The target is the ribonuclease P protein component from Betaproteobacteria.

Target sequence: MAVAGVDLGFRSEHRLRKTDEFSSVFAFRKTLRGKHFNLLHRPNSAATARIGLVIAKKFVRSAVNRNLIRRIVRESFRLSRSKLPQSDIVVRVSVRMDTPDRHVLRAEIDELFARLT

Starting minibinder: SEDEEYDRASKVALAEIKRRSGGKYSQFTDDELADIVADFIEEDGLPMTEENALVVVEDMMANQ

Folding the sequences together gives this model.
Amino acid sequence: MAVAGVDLGFRSEHRLRKTDEFSSVFAFRKTLRGKHFNLLHRPNSAATARIGLVIAKKFVRSAVNRNLIRRIVRESFRLSRSKLPQSDIVVRVSVRMDTPDRHVLRAEIDELFARLT
Amino acid sequence: SEDEEYDRASKVALAEIKRRSGGKYSQFTDDELADIVADFIEEDGLPMTEENALVVVEDMMANQ
């Protein structure tokens, strides 16, 4: 599909894919801080907000838990996307989590996205 | 184990990224870069192998 899975998947148009894209967001130095996540962001020239995730193994050891966190963040982003500015966003886990609480994390990421104008 | 597969694949991916970039991405920790690569391998539905990690790195760095 031309905008391949334009709607259909989370794969291309809404996701940061290139190492330079992640680097440029980090270098811009705009950050909203939560208890478990830092949300880094930078205006982009794309038609929509885009997201990348950084979940270091030293903070979240279990792959199952890393995948749970990815799902929580991506679902919140999907539901918030039409309200978000045209920005590249990186959500970065900033504290160790052995047993992620899905309701706590979802509430946190929803609030962080709401703080972007 | 799952950790051993992750560590082997991520080590190969990190070495390739560093080789091609000359330290351009040093603001990321090794664990952060490894997670970005692993996330893409998972998205493509691929096993966490050294070969697949290198395929993903090539895609991530193409045309940069």

All structures and binding effects here are computed and would need confirming by experiment.

Q: Should I expect M60F to boost the starting binder's affinity?

A: No, a large decline is predicted. Binder Met60, in helix 3, packs against target Thr19 and shares a backbone hydrogen bond with it. Phenylalanine hardly reaches Thr19, the binder shifts, and binder Lys24 and Tyr25 lose their polar links to target Thr19 and Asp20. The rigid ring probably fits poorly here, and Met60 stays.

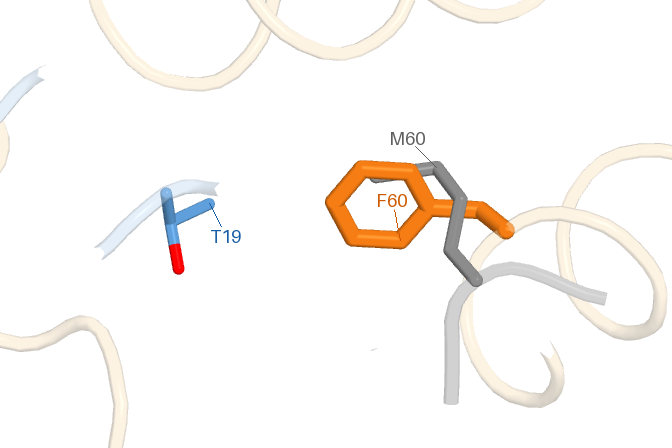
M60F near target Thr19, with the old binder overlaid on the new pose, the old side chain gray, the new one orange and target residues blue. Throughout, dashed lines are the polar contacts of just the one model drawn; the text counts only contacts that most of the models share.

Q: After Q64Y, how well does the binder bind?

A: Less well, the prediction says. The binder's terminal Gln64 hydrogen-bonds to target Thr19 and the Asp20 backbone. Tyrosine makes no lasting contact, suggesting that the amide suits this polar spot better. Gln64 stays.

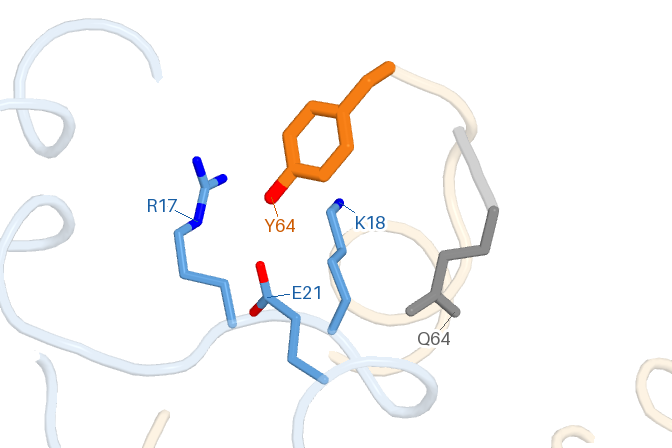
Q64Y near target Arg17, Lys18 and Glu21, with the old binder overlaid on the new pose.

Q: Up, down or flat: predicted binding after E2K?

A: Flat. Binder position 2, in helix 1, has no stable target contact as glutamate or lysine, which may be why reversing its charge matters little. The mutant is not kept.

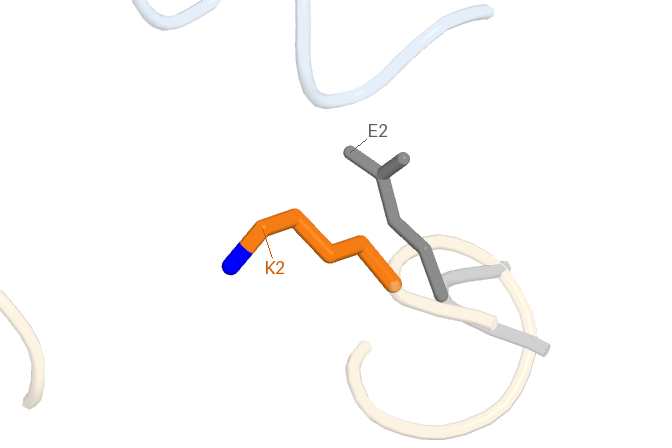
E2K, with the old binder overlaid on the new pose and no target residue close enough to draw.

Q: Should I expect E42N to boost binding?

A: No, expect about the same. Binder Glu42, in helix 2, hydrogen-bonds to target Asn67 and forms a salt bridge with Arg70. Asparagine keeps only the hydrogen bond, so the bridge seems dispensable in this design. Glu42 remains.

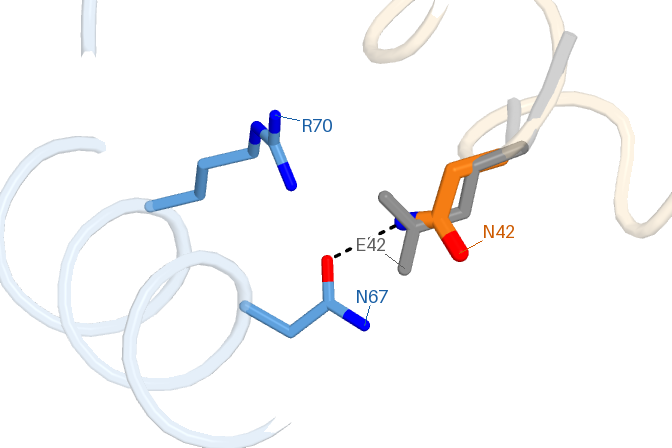
E42N with target Asn67 and Arg70.

Q: After Q27H, how well does the binder bind?

A: About as well as before, by prediction. Binder loop residue Gln27 hydrogen-bonds to target Ser23, whereas histidine rests against target Phe26. Ring packing may offset the lost hydrogen bonding, but the mutant is not kept.

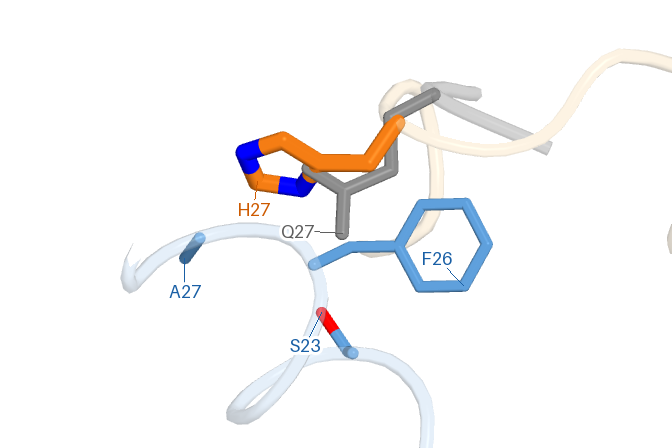
Q27H with target Ser23, Phe26 and Ala27.

Q: Up, down or flat: predicted binding after D39N?

A: Up. Binder Asp39, in helix 2, forms salt bridges with target Arg15, Arg70 and Arg74. Asparagine gives these up, but hydrogen-bonds to Arg70, packs against target Leu53 and bonds to its backbone. An amide can donate hydrogen bonds and is easier to bury than a carboxylate, which probably suits this target strand. This mutant becomes the best design so far.

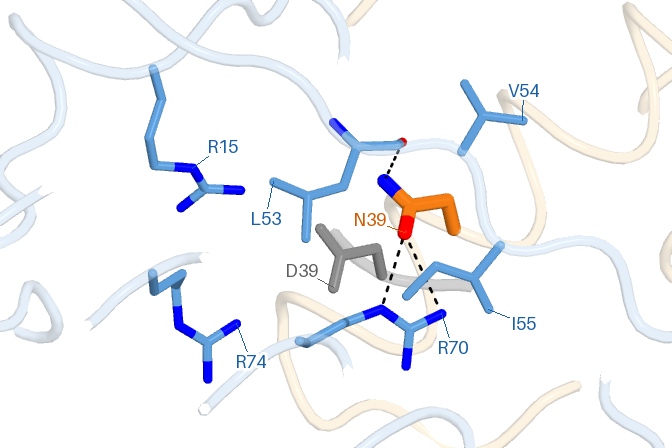
D39N with target Arg15, Leu53, Val54, Ile55, Arg70 and Arg74.

Q: Should I expect E42K/D59N to boost binding?

A: No, expect a decline from the D39N design. There, binder Glu42 pairs with target Arg66 and Arg70, and binder Asp59, in helix 3, with target Arg17. Lys42 merely packs against target Asn67, and Asn59 retains only a backbone bond to target Lys18. Binder Asn39 also loses its bond to target Leu53. Making the binder more positive beside arginines is plausibly costly, but the substitutions' effects cannot be separated. Neither is kept.

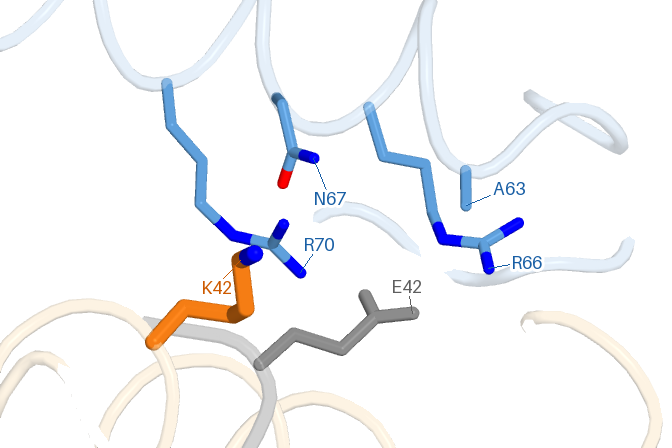
E42K, from the double mutant, with target Ala63, Arg66, Asn67 and Arg70.

Q: After F40I, how well does the binder bind?

A: Better, according to the prediction. Binder Phe40, in helix 2, lies against target Leu16, Arg17 and Phe22, and isoleucine keeps the Arg17 and Phe22 contacts. No new contact explains the gain, though a smaller side chain may fit more easily. The best design so far now carries D39N/F40I.

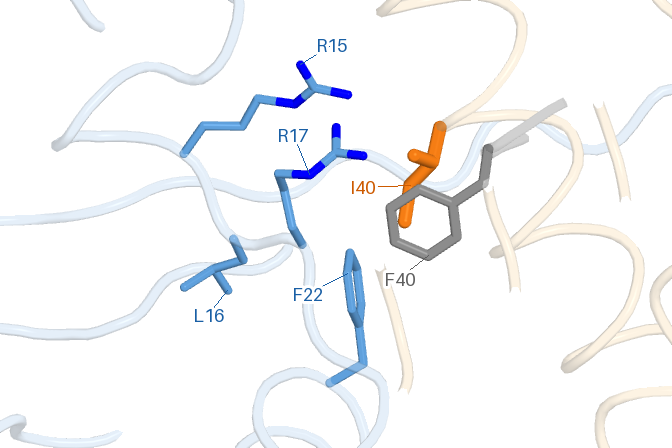
F40I with target Arg15, Leu16, Arg17 and Phe22.

Q: Up, down or flat: predicted binding after A62D?

A: Down. Position 62, in the binder's tail, only grazes target Lys18 as either residue. Binder Asp59 gains a salt bridge to Lys18, but binder Tyr25 and Gln64 lose their hydrogen bonds to target Thr19. The harm therefore looks indirect, and Ala62 stays.

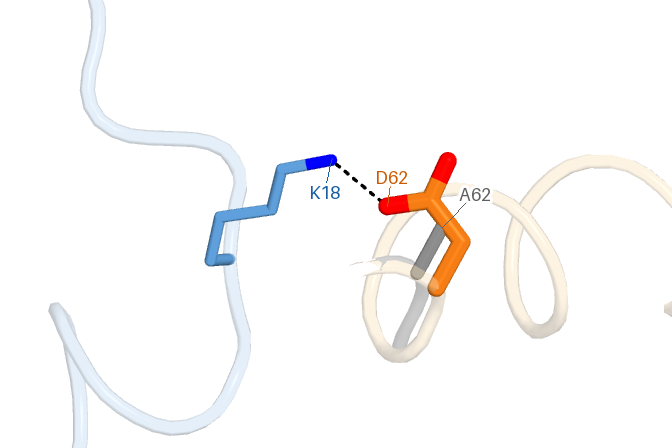
A62D with target Lys18.

Q: Should I expect M60F to boost binding in the D39N/F40I design?

A: No, expect a decline. This time binder Phe60 preserves methionine's backbone bond to target Thr19 and packs against Lys18 and Thr19. Yet binder Lys24 and Tyr25 again lose their polar links to target Thr19 and Asp20, so the ring seems to be accommodated at their expense. Met60 stays.

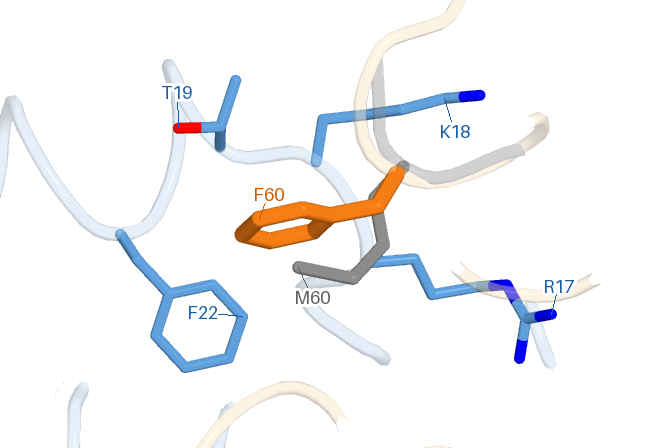
M60F with target Arg17, Lys18, Thr19 and Phe22.

Q: After E32K, how well does the binder bind?

A: Predicted binding is about the same. Binder Glu32, in helix 2, forms a salt bridge with target Arg92. Lysine puts a like charge near that arginine but packs against target Phe26, while binder Glu43 gains a bridge to target Arg74. These effects may cancel, and Glu32 remains.

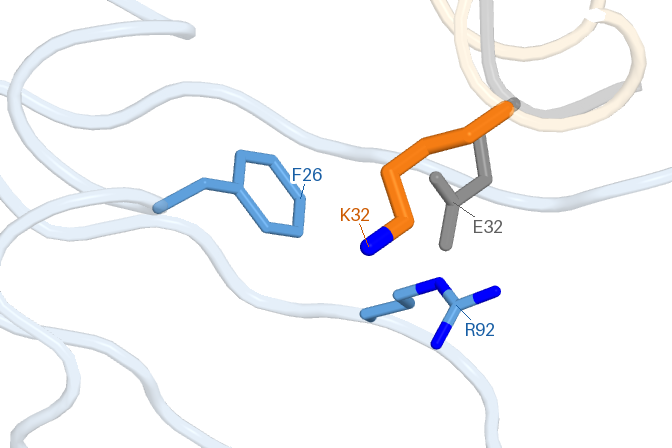
E32K with target Phe26 and Arg92.

Q: Up, down or flat: predicted binding after V55A?

A: Flat. Neither valine nor alanine at binder position 55, in helix 3, holds a target contact, so trimming it probably leaves the interface alone. The mutant is not kept.

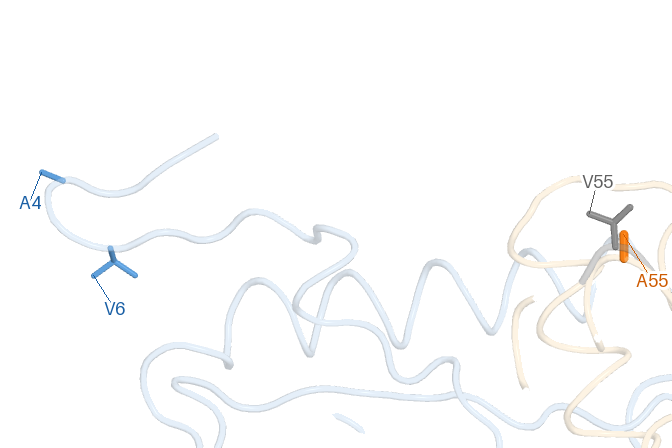
V55A with target Ala4 and Val6.

Q: Should I expect M60Y to boost binding?

A: No, expect a steep decline. Binder Tyr60 hydrogen-bonds to target Thr19 but lacks methionine's packing and backbone-to-backbone bond. Binder Tyr25 loses its bond to Thr19, and binder Asp59 its bridge to target Arg17. As with phenylalanine, a ring appears to disrupt this patch. Met60 stays.

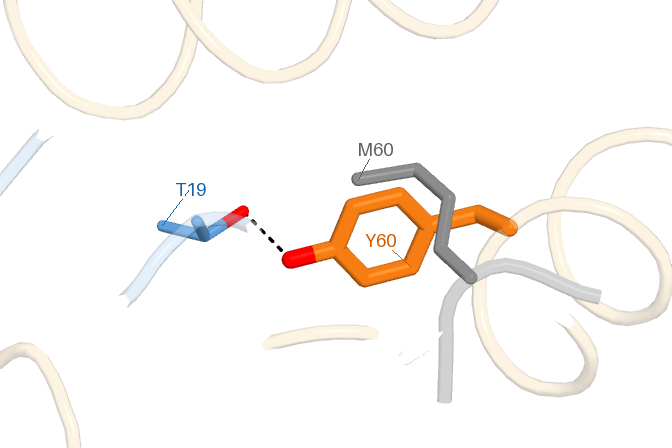
M60Y near target Thr19, with the old binder overlaid on the new pose.

Q: After I40E/V55L, how well does the binder bind?

A: Better than before, by prediction. Binder Ile40 packs against target Arg17 and Phe22. Glutamate still touches Phe22 and adds salt bridges to target Arg15 and Arg17, although binder Glu43 loses its own bridge to Arg15. Binder Leu55, like valine, has no steady target contact. The contacts point to Glu40, but leucine's share is unknown. Both join Asn39 in the best design so far.

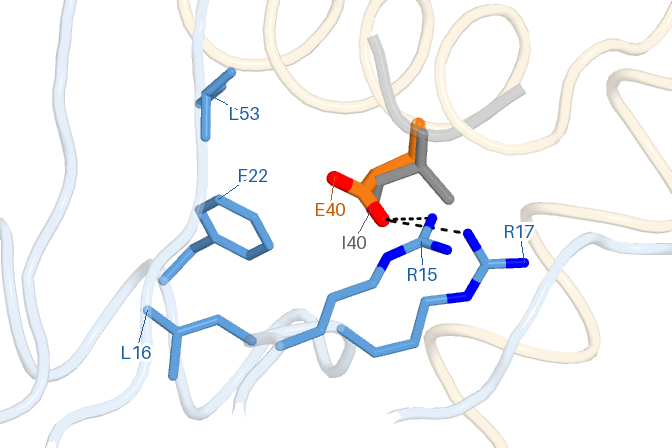
I40E, from the double mutant, with target Arg15, Leu16, Arg17, Phe22 and Leu53.

Q: Up, down or flat: predicted binding after E40F?

A: Sharply down. Binder Phe40 packs against target Arg17 and Phe22 but cannot replace glutamate's salt bridges to Arg15 and Arg17. Because Leu55 is unchanged, this mutant shows that position 40 itself matters. Phenylalanine also trailed isoleucine, so both bulk and missing charge may count against it. Glu40 stays.

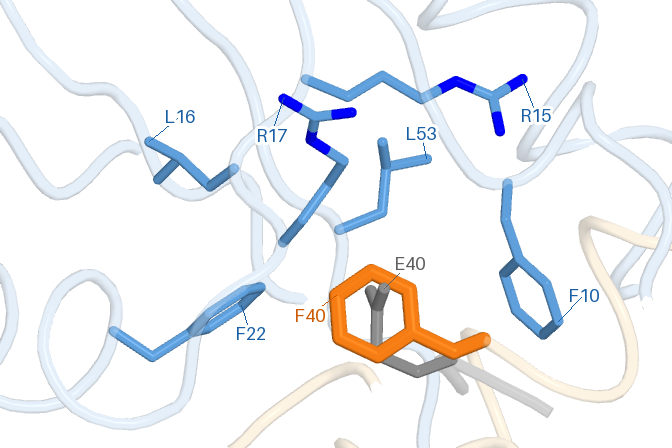
E40F with target Phe10, Arg15, Leu16, Arg17, Phe22 and Leu53.

Q: Should I expect D44L to boost binding?

A: No, expect a decline. Binder Asp44, in helix 2, packs against target Gly9 and pairs with Arg15 and Arg17. Leucine only brushes target Val6, Leu8 and Arg15, and binder Asn39 and Glu40 lose some packing. This basic loop appears to prefer an acid, and Asp44 stays.

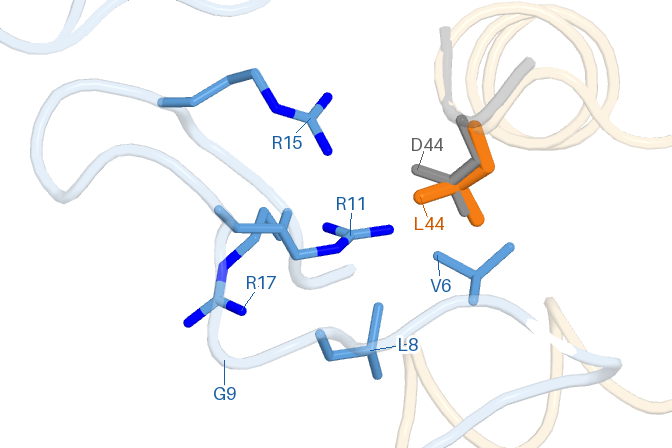
D44L with target Val6, Leu8, Gly9, Arg11, Arg15 and Arg17.

The best design overall differs from the start by D39N/F40E/V55L. It is predicted to bind far better, with a confidently modelled interface.

Final sequence: SEDEEYDRASKVALAEIKRRSGGKYSQFTDDELADIVANEIEEDGLPMTEENALLVVEDMMANQ

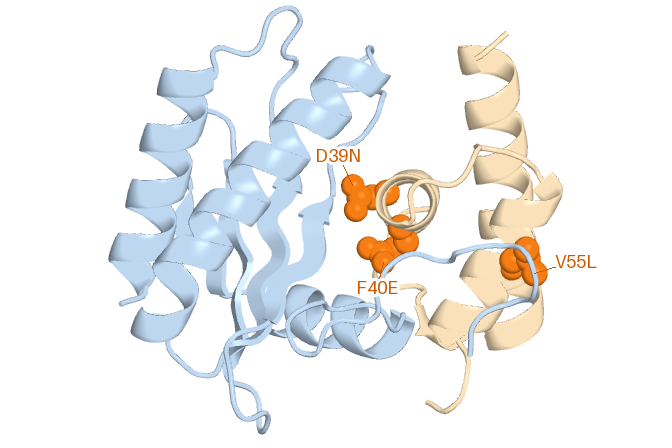
The final complex, with the target pale blue, the binder pale orange and the side chains that differ from the start as orange spheres.

The predictions favor acids at binder positions 40 and 44, facing target Arg15 and Arg17, where Asp59 also pairs with Arg17. Charge is not preferred everywhere: at binder position 39 they favor a neutral amide that can hydrogen-bond to the backbone of target Leu53 and Ile55.

Around target Thr19 and Asp20, they favor flexible Met60, the amide of Gln64 and small Ala62 on the binder, leaving its Tyr25 hydrogen bonds intact. Binder Phe28 and Ile36 provide nonpolar packing around target Phe22 and Phe26, and binder Asp3 and Asp7 pair with target Lys57, though none of these was varied.

Binder positions 2, 27, 32, 42 and 55 tolerate the single substitutions tried. The predictions argue against aromatic rings at 40, 60 and 64, leucine at 44, aspartate at 62, and the combination E42K/D59N.